Designing a minibinder against a sulfurtransferase

Our target is a sulfurtransferase from the Terrabacteria group, or possibly one domain of it: MSEGRPVTTELSSFAPTEYKAKPIDKNLRVLHEEVQLSIGRPDTVILDVRTIQEYQGEHFLMKPPEDSERAGHIPSSIHVEHILTLNEDGTFKSFDELQMLYSSHGITSDREVFPYCAVGGRSGYIWFVLKYLLGYPKVRNYDGSWNEWSRLSNVLIEK

Our starting design is a minibinder of 94 residues: QRFAREAEELLRELGRDGDPELAGLYRFIIFHFGVTNPEAMRRLIRALSKNRPKDLDFLEDLLDIVDEFGGDDEIARRLRRFIREMIRRLRRHH

A model of the two together, with the target as the first chain:
């Protein structure tokens, strides 16, 4: 109790906007608050590029979860593992093959796409593929990813 | 495997710079050539020993690597277009 942070956040002696981190490039990144608001919206895709084991909650950040760790995925996530950008023989998919891969999962250029993974690395790769190689106009990386989402107190988790 | 480790170290450094377009480019390049073309990866690593990832000289070396090893498909054309645009932006700001 006594070590708790003050419940009031109205510290007017601080200018909160002046102490915020550098402005987020809202054309390139998305924060967890907006991801939360987008759950279930038909104009938005929350794209999980992790392994199937991570998506299903069998792994937490690439390993089986420990007691305090919450595994699963963000509600409404569409799952397309990042490795699927490769063919089975290890070659990179063509433009048309990549376009088919994503469109067949409902990931189309008219929707806004929020890729995420465990810590933002795999999703940064997919962000580049979608935005610059496939030309999707509305792609923002949720680089906070599962590492952040799983530690938020006011969110839901699906398995 | 040695390529994967060196590439990972580069990627961590680029992520700390806060330039998401360059970070995304390099995440793609490292994954793409790391899986598909070990010679291109060796060339990339050599270029990094000479120049920093944000330097014009490095991006020009990268474009050469993509021209030699990246093929001629639509993905390759779009990748080269992106790299050329980054080079143009850096030249305007010197």
């Amino acid at each position: 109790m006594s070590e708790g942070r003050p419940v009031t956040t109205e510290l007017s002696s601080f200018a909160p906007t002046e102490y915020k981190a550098k402005p987020i490039d809202k054309n390139l990144r998305v924060l967890h608050e907006e991801v939360q608001l987008s759950i279930g919206r038909p104009d938005t895709v929350i794209l999980d590029v992790r392994t199937i084991q991570e998506y299903q909650g069998e792994h937490f950040l690439m390993k089986p979860p420990e007691d305090s760790e919450r595994a699963g995925h963000i509600p409404s996530s569409i799952h397309v593992e990042h490795i699927l950008t490769l063919n089975e023989d290890g070659t990179f998919k063509s433009f048309d093959e990549l376009q088919m891969l994503y469109s067949s999962h409902g990931i189309t250029s008219d929707r806004e796409v929020f890729p995420y993974c465990a810590v933002g690395g795999r999703s940064g790769y997919i962000w580049f593929v979608l935005k610059y190689l496939l030309g999707y106009p509305k792609v923002r990386n949720y680089d906070g990813s599962w590492n952040e989402w799983s530690r938020l107190s006011n969110v839901l988790i699906e398995k | 495997q040695r390529f994967a480790r060196e590439a990972e170290e580069l990627l961590r450094e680029l992520g700390r710079d806060g330039d998401p377009e360059l970070a995304g480019l390099y995440r793609f390049i490292i994954f793409h050539f790391g899986v598909t073309n070990p010679e291109a990866m060796r060339r990339l690593i050599r270029a990094l020993s000479k120049n920093r990832p944000k330097d014009l000289d490095f991006l020009e070396d990268l474009l050469d690597i993509v021209d030699e090893f990246g093929g001629d498909d639509e993905i390759a054309r779009r990748l080269r277009r992106f790299i050329r645009e980054m080079i143009r932006r850096l030249r305007r700001h010197h």

Let's look at the site. The target offers a largely hydrophobic surface, with the rings of Phe92, Phe95, Tyr125, Phe128 and Tyr132 among aliphatic residues such as Leu86 and Leu133. The binder meets it with helix 2, which carries positions 20 to 32, the loop that follows, and helix 5, which carries positions 74 to 82.

All the structures and binding effects here are computed, and none is measured. Each variant is built on the best design so far, the incumbent, and its swaps carry forward only if it beats that design.

1. We begin with V35R and L79A, and predicted binding is far weaker. In the starting design, loop residue Val35 touches the target's Leu86, while Leu79 on helix 5 rests against the target's Phe128. The variant has no reliable placement, so we cannot read its contacts. Alanine may leave a gap where leucine covers an aromatic ring.

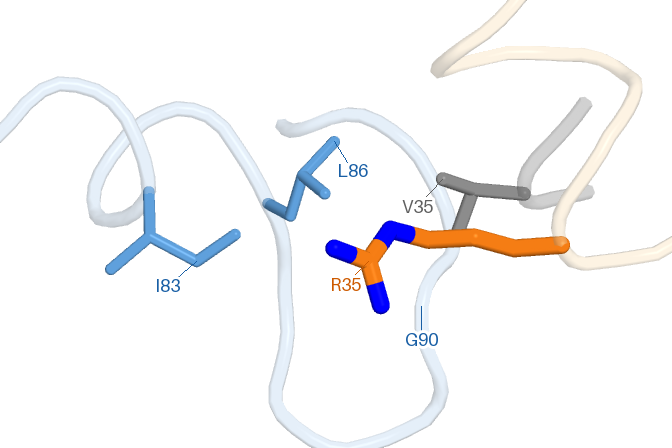
V35R beside target Ile83, Leu86 and Gly90, with the old side chain gray, the new one orange and target residues blue. Dashes in these pictures mark polar contacts in a single prediction; a bond that most other predictions lack is treated as absent in the text.

2. With R27F and F28I, neighbours on helix 2, the modelled interface deteriorates badly. The incumbent's Arg27 lies along target Gly121, Gly124 and Tyr125, and its Phe28 nestles among target Phe92, Tyr125, Phe128, Val129 and Leu133. No trustworthy complex emerges. Perhaps a ring at position 27 cannot make up for one removed from that hydrophobic cluster.

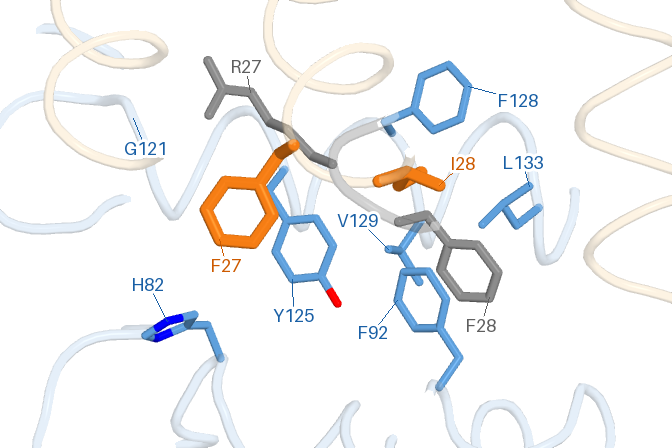
F28I and R27F among target residues including Phe92, Gly121, Tyr125 and Phe128.

3. Next come F31Y and L79H, which make the design far less likely to bind, by the model. The binder's Phe31 normally meets target Ile83, Leu86 and Tyr125, and its Leu79 meets target Phe128. Both swaps bring polar atoms to greasy surroundings, a plausible cost, although the new arrangement is too uncertain to inspect.

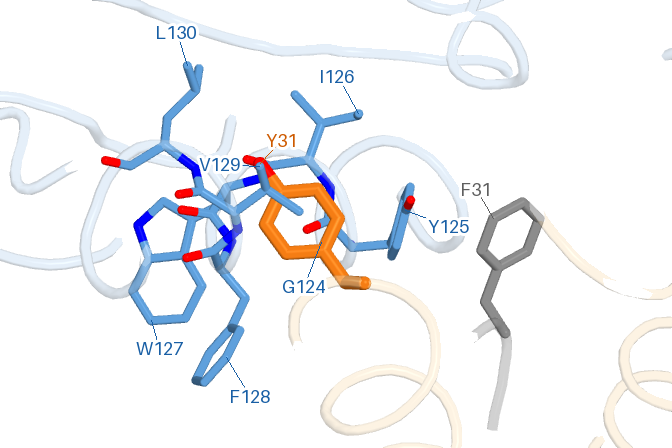
F31Y overlaid on the incumbent's pose, with target residues Gly124 through Leu130.

4. Pairing E74R with F82M on helix 5 gives much weaker predicted binding. Beforehand, Glu74 leans on the target's Phe95, and Phe82 spans the target's Phe128 and Tyr132. Afterwards, the model cannot settle the binder on the site. The charge reversal could be responsible, as could trading a flat ring for a flexible chain.

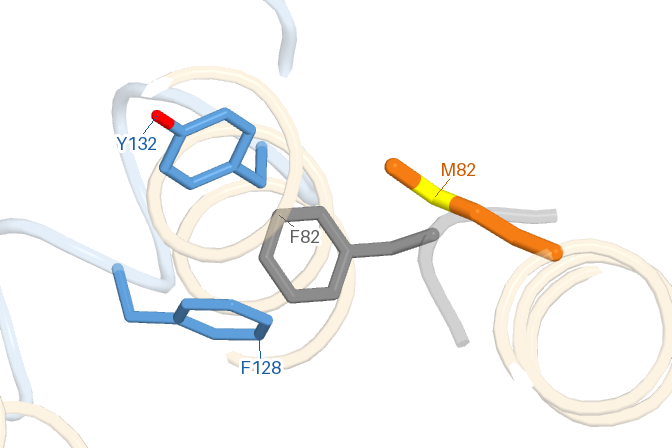
F82M overlaid on the incumbent's pose, beside target Phe128 and Tyr132.

5. Now take R27Q and F31M: the modelled interface deteriorates. Gln27 retains the target's Gly121 and Tyr125 but lets go of its Gly124. Met31 stays on target Tyr125 and reaches target His82, while giving up Ile83 and Leu86. That loss of hydrophobic cover may explain the decline, though we cannot separate the two swaps.

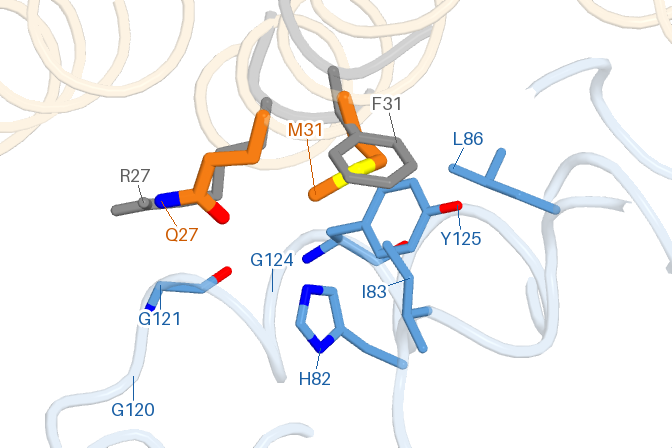
R27Q and F31M near target His82, Ile83, Leu86, Gly121, Gly124 and Tyr125.

6. The variant with E74R and L79I is, by the model, much less likely to bind. Arg74 still touches the target's Phe95, as glutamate does. Ile79, however, contacts target Leu133 in place of Phe128. Leucine and isoleucine are the same size but branch at different points, so shape may matter here, alongside the changed charge at 74.

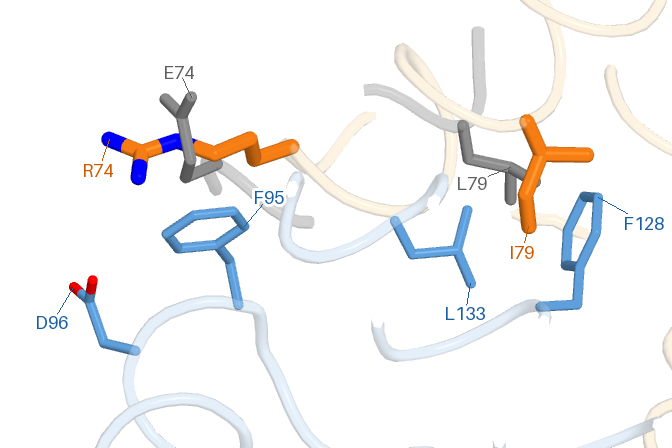
E74R and L79I with target Phe95, Asp96, Phe128 and Leu133.

7. For F31E with I75V, predicted binding is far weaker. Glu31 keeps only target Tyr125 from the ring's former partners. On helix 5, Ile75 reaches target Phe92, Phe95, Leu98 and Leu133, whereas the shorter valine misses both leucines. Both helices seem to lose hydrophobic packing, and a new contact between binder Thr36 and target Gly90 does not compensate.

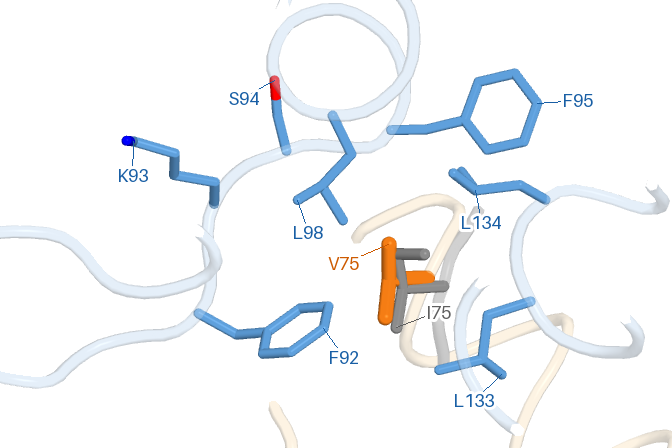
I75V facing target Phe92, Phe95, Leu98 and Leu133.

8. At the start of helix 2 we have P20I and E21D, and the modelled interface deteriorates sharply. The incumbent's Pro20 touches target Leu28, while its Glu21 lies against target Tyr132 and hydrogen-bonds to it. Aspartate keeps the charge but is one carbon shorter, so it may fall short of that bond. Without a dependable structure, this remains a guess.

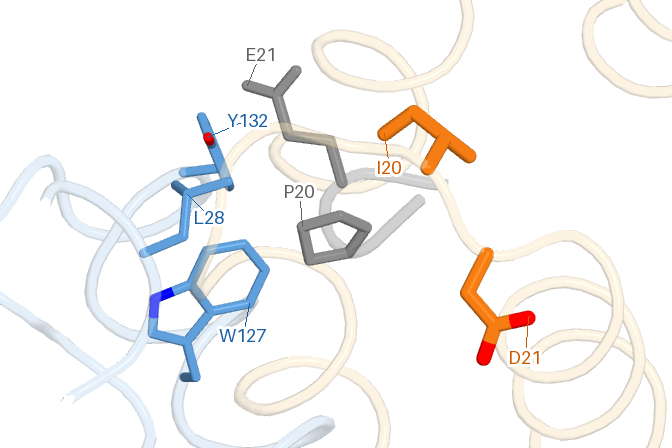
E21D and P20I overlaid on the incumbent's pose, near target Leu28, Trp127 and Tyr132.

9. What about E21M with R27N? By the model, this design is far less likely to bind. Methionine cannot reproduce glutamate's hydrogen bond to target Tyr132, and asparagine lacks arginine's reach along target Gly121, Gly124 and Tyr125. Either loss could matter, but the variant's position on the target is unresolved.

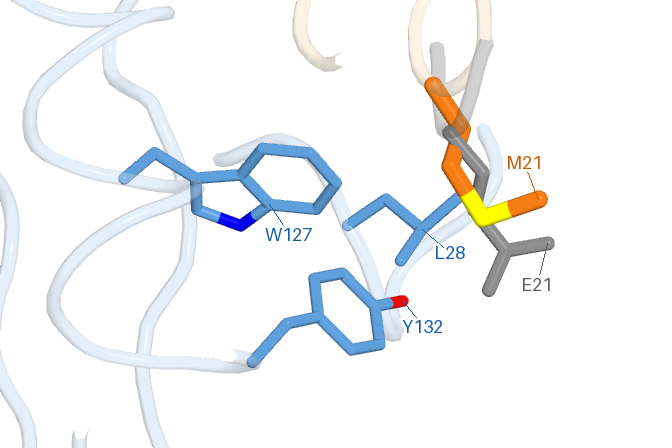
E21M overlaid on the incumbent's pose, with target Leu28, Trp127 and Tyr132.

10. Combining P20Y and F31E makes predicted binding weaker. Where proline touches only target Leu28, Tyr20 adds the target's Arg29, Trp127 and Asn141, with hydrogen bonds to Asn141 and Asp143. Glu31 keeps target Tyr125 and hydrogen-bonds to target His82, but abandons Ile83 and Leu86. The binder's Val35 also leaves target Leu86. The new contacts apparently do not repay the hydrophobic packing given up.

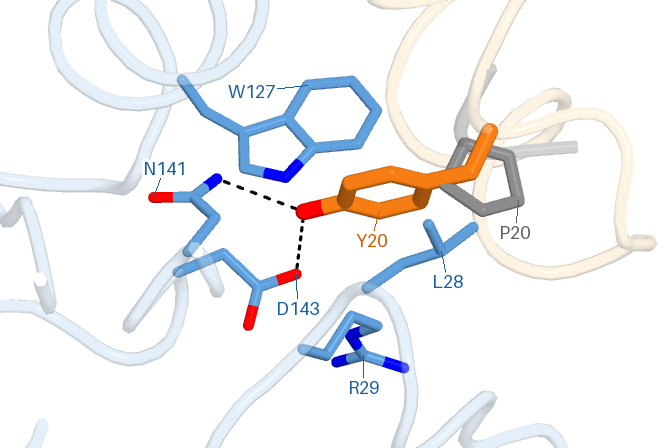
P20Y among target Leu28, Arg29, Trp127, Asn141 and Asp143.

11. With R27D and I75F, the modelled interface deteriorates greatly. Phe75 keeps all of isoleucine's partners and adds target Ser94 and Leu134, while Asp27 only grazes target Gly124 and Tyr125. The short acid may be a poor substitute for arginine, or the ring may crowd its pocket. The starting design is still our incumbent.

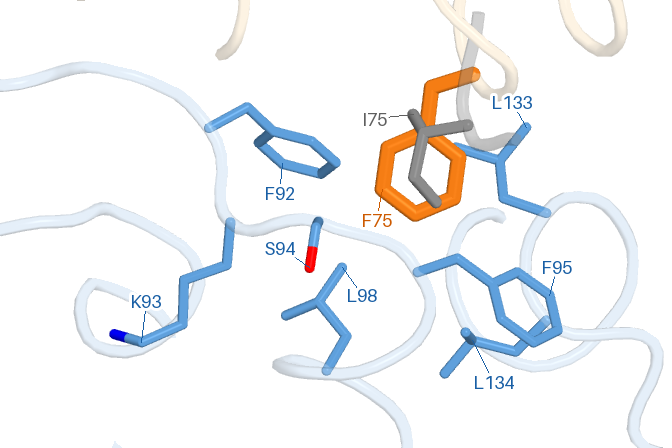
I75F with target Phe92, Ser94, Phe95, Leu98, Leu133 and Leu134.

12. Now take H32Y and V35R: predicted binding is stronger, and this variant becomes the incumbent. Tyr32 on helix 2 meets target Phe92, as histidine does, and Arg35 keeps valine's contact with target Leu86. The binder's Thr36 gains a contact with target Gly90. A larger ring may suit the target's Phe92, and arginine's long hydrocarbon stem can pack against a leucine. Neither swap is tested alone, but seeing V35R tolerated here points suspicion at L79A in variant 1.

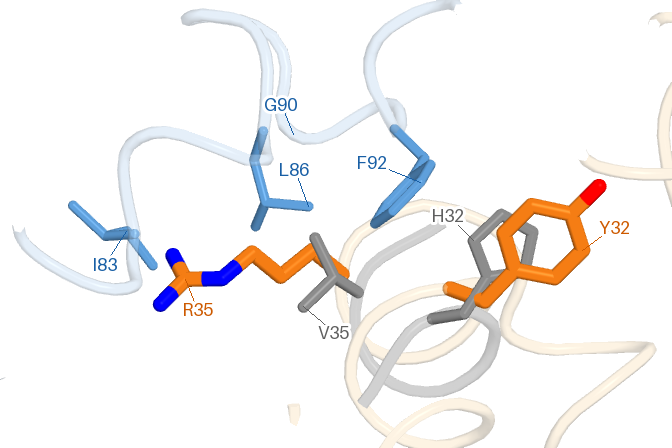
V35R and H32Y beside target Ile83, Leu86, Gly90 and Phe92.

13. On that background, R27Y and I75Y leave the design much less likely to bind, by the model. The incumbent's Arg27 rests on target Gly121 and Tyr125, and its Ile75 sits among target Phe92, Phe95, Leu98 and Leu133. We get no credible placement for the variant. Tyrosine's bulk and hydroxyl could be awkward in that hydrophobic pocket, and losing arginine could add to the cost.

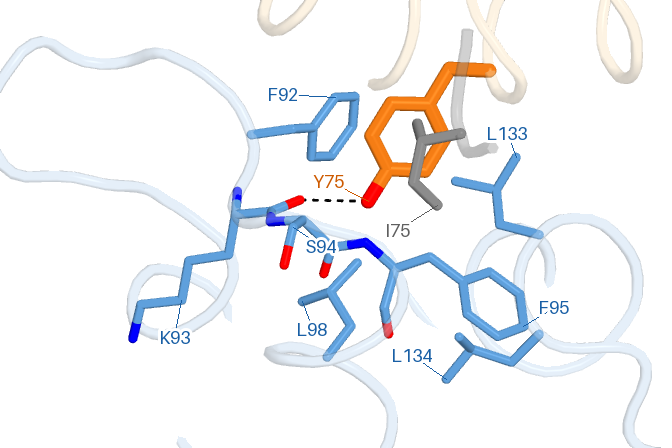
I75Y near target Phe92, Phe95, Leu98 and Leu133.

14. Next are F31E and E74P, with far weaker predicted binding. In this incumbent, Phe31 lies against target His82 and Tyr125, and Glu74 against target Phe95. The new contacts cannot be assigned, but chemistry suggests two problems: a charge replaces a packing ring, and proline, lacking a backbone amide hydrogen, may disturb helix 5.

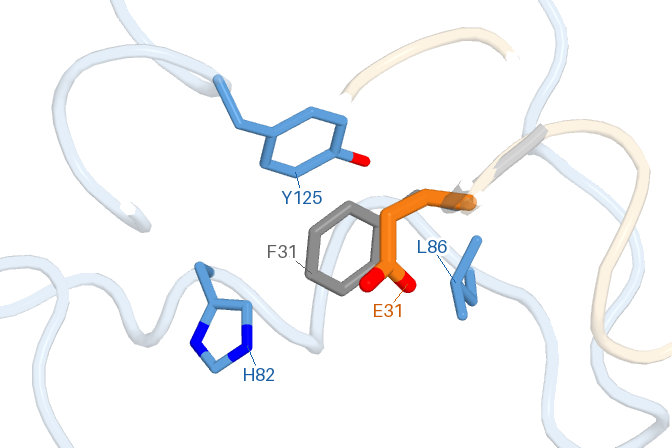
F31E overlaid on the incumbent's pose, beside target His82, Leu86 and Tyr125.

15. The swaps F28L and F82L make the modelled interface deteriorate severely. The incumbent's two rings approach target Phe128 from different helices, with Phe28 in the hydrophobic cluster and Phe82 also on target Tyr132. The variant finds no convincing fit. Leucine is hydrophobic too, so ring size or flatness probably matters in at least one of these places.

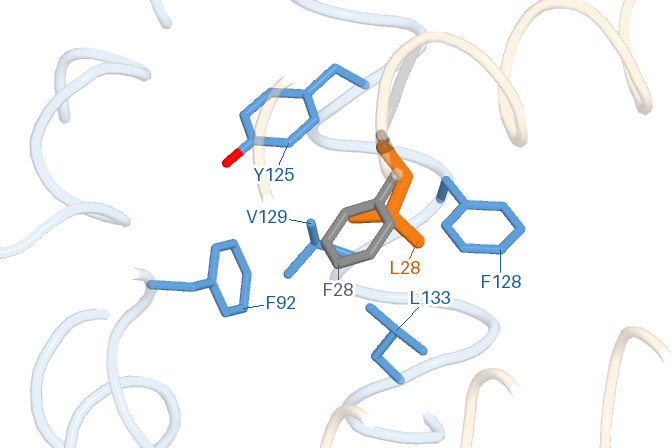
F28L overlaid on the incumbent's pose, among target Phe92, Tyr125, Phe128, Val129 and Leu133.

16. Consider R27L with F82T, a variant far less likely to bind, by the model. Leucine removes the long, charged side chain beside target Gly121 and Tyr125. Threonine is probably too small to span target Phe128 and Tyr132 as phenylalanine does. The predicted complex is too doubtful to tell us which matters more.

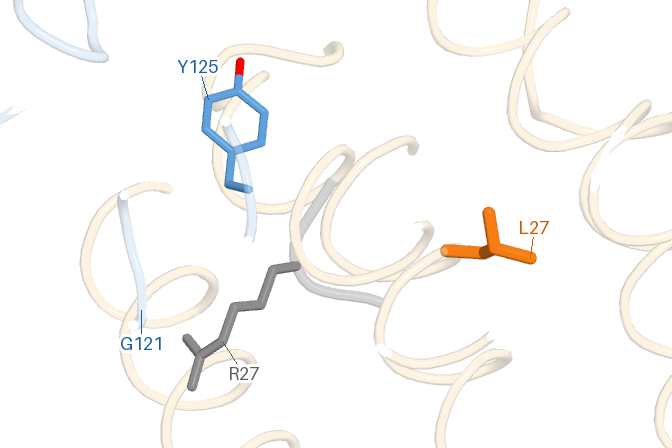
R27L overlaid on the incumbent's pose, next to target Gly121 and Tyr125.

17. What about F28Y with R35L? Predicted binding is much weaker. Tyr28 keeps the target's Tyr125, Phe128, Val129 and Leu133 but loses its Phe92, and Leu35 has no lasting contact where arginine touches target Leu86. The binder shifts, parting its Phe31 from target His82 and its Thr36 from target Thr91. The added hydroxyl may displace the ring, or the loop may lose its hold.

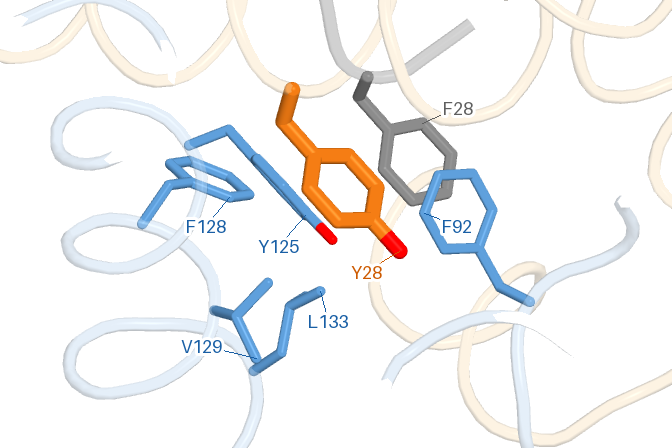
F28Y among target Phe92, Tyr125, Phe128, Val129 and Leu133.

18. With P20H and A23E, both early in helix 2, the modelled interface improves, and we have a new incumbent. His20 lies against target Arg29, whereas proline touches target Leu28, and the binder shifts on the site. Position 23 makes no consistent target contact as either alanine or glutamate. The new seating may help, but the contacts do not establish which swap brings the gain.

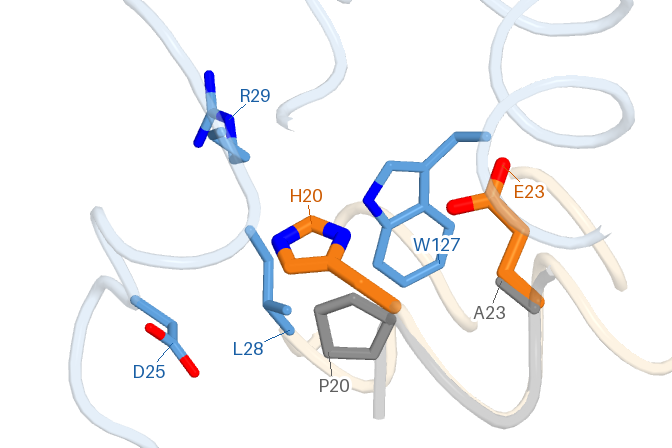
P20H and A23E with target Asp25, Leu28, Arg29 and Trp127.

The best design overall carries P20H, A23E, H32Y and V35R: QRFAREAEELLRELGRDGDHELEGLYRFIIFYFGRTNPEAMRRLIRALSKNRPKDLDFLEDLLDIVDEFGGDDEIARRLRRFIREMIRRLRRHH

Its predicted binding is far stronger than that of the starting design, and its interface is modelled with confidence. That interface includes a salt bridge from binder Asp19 to target Lys22, and contacts from binder Thr36 to target Gly90 and Thr91.

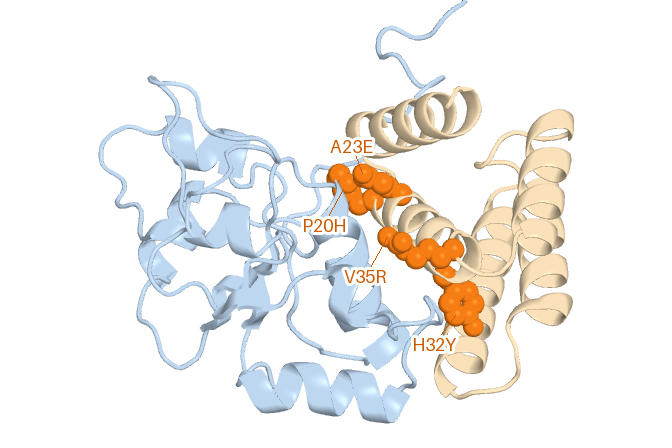
The whole final complex, with the target pale blue, the binder pale orange and the side chains that differ from the start as orange spheres.

So what does this target want? Because the swaps come in pairs, our reading of any single position is an inference. The predictions favor a closely fitted hydrophobic centre. On helix 2, that means Phe28 in the cluster around target Tyr125 and Phe128, and Phe31 over target Ile83 and Leu86. On helix 5, it means Ile75 by target Phe92 and Phe95, Leu79 on target Phe128, and Phe82 across target Phe128 and Tyr132.

Around that centre, the predictions favor long, charged side chains: Glu21 hydrogen-bonding to target Tyr132, Arg27 along target Gly121 and Tyr125, and Glu74 on target Phe95. The binder's Arg78, never swapped, hydrogen-bonds to the backbone of target Leu133. The gains come at the edges, from Tyr32 together with Arg35, and from His20 together with Glu23.

What the predictions argue against is shrinking the central side chains, making them polar, putting a ring at binder position 75, or replacing its Arg27. They favor keeping the centre's shape intact and looking for improvements around the rim.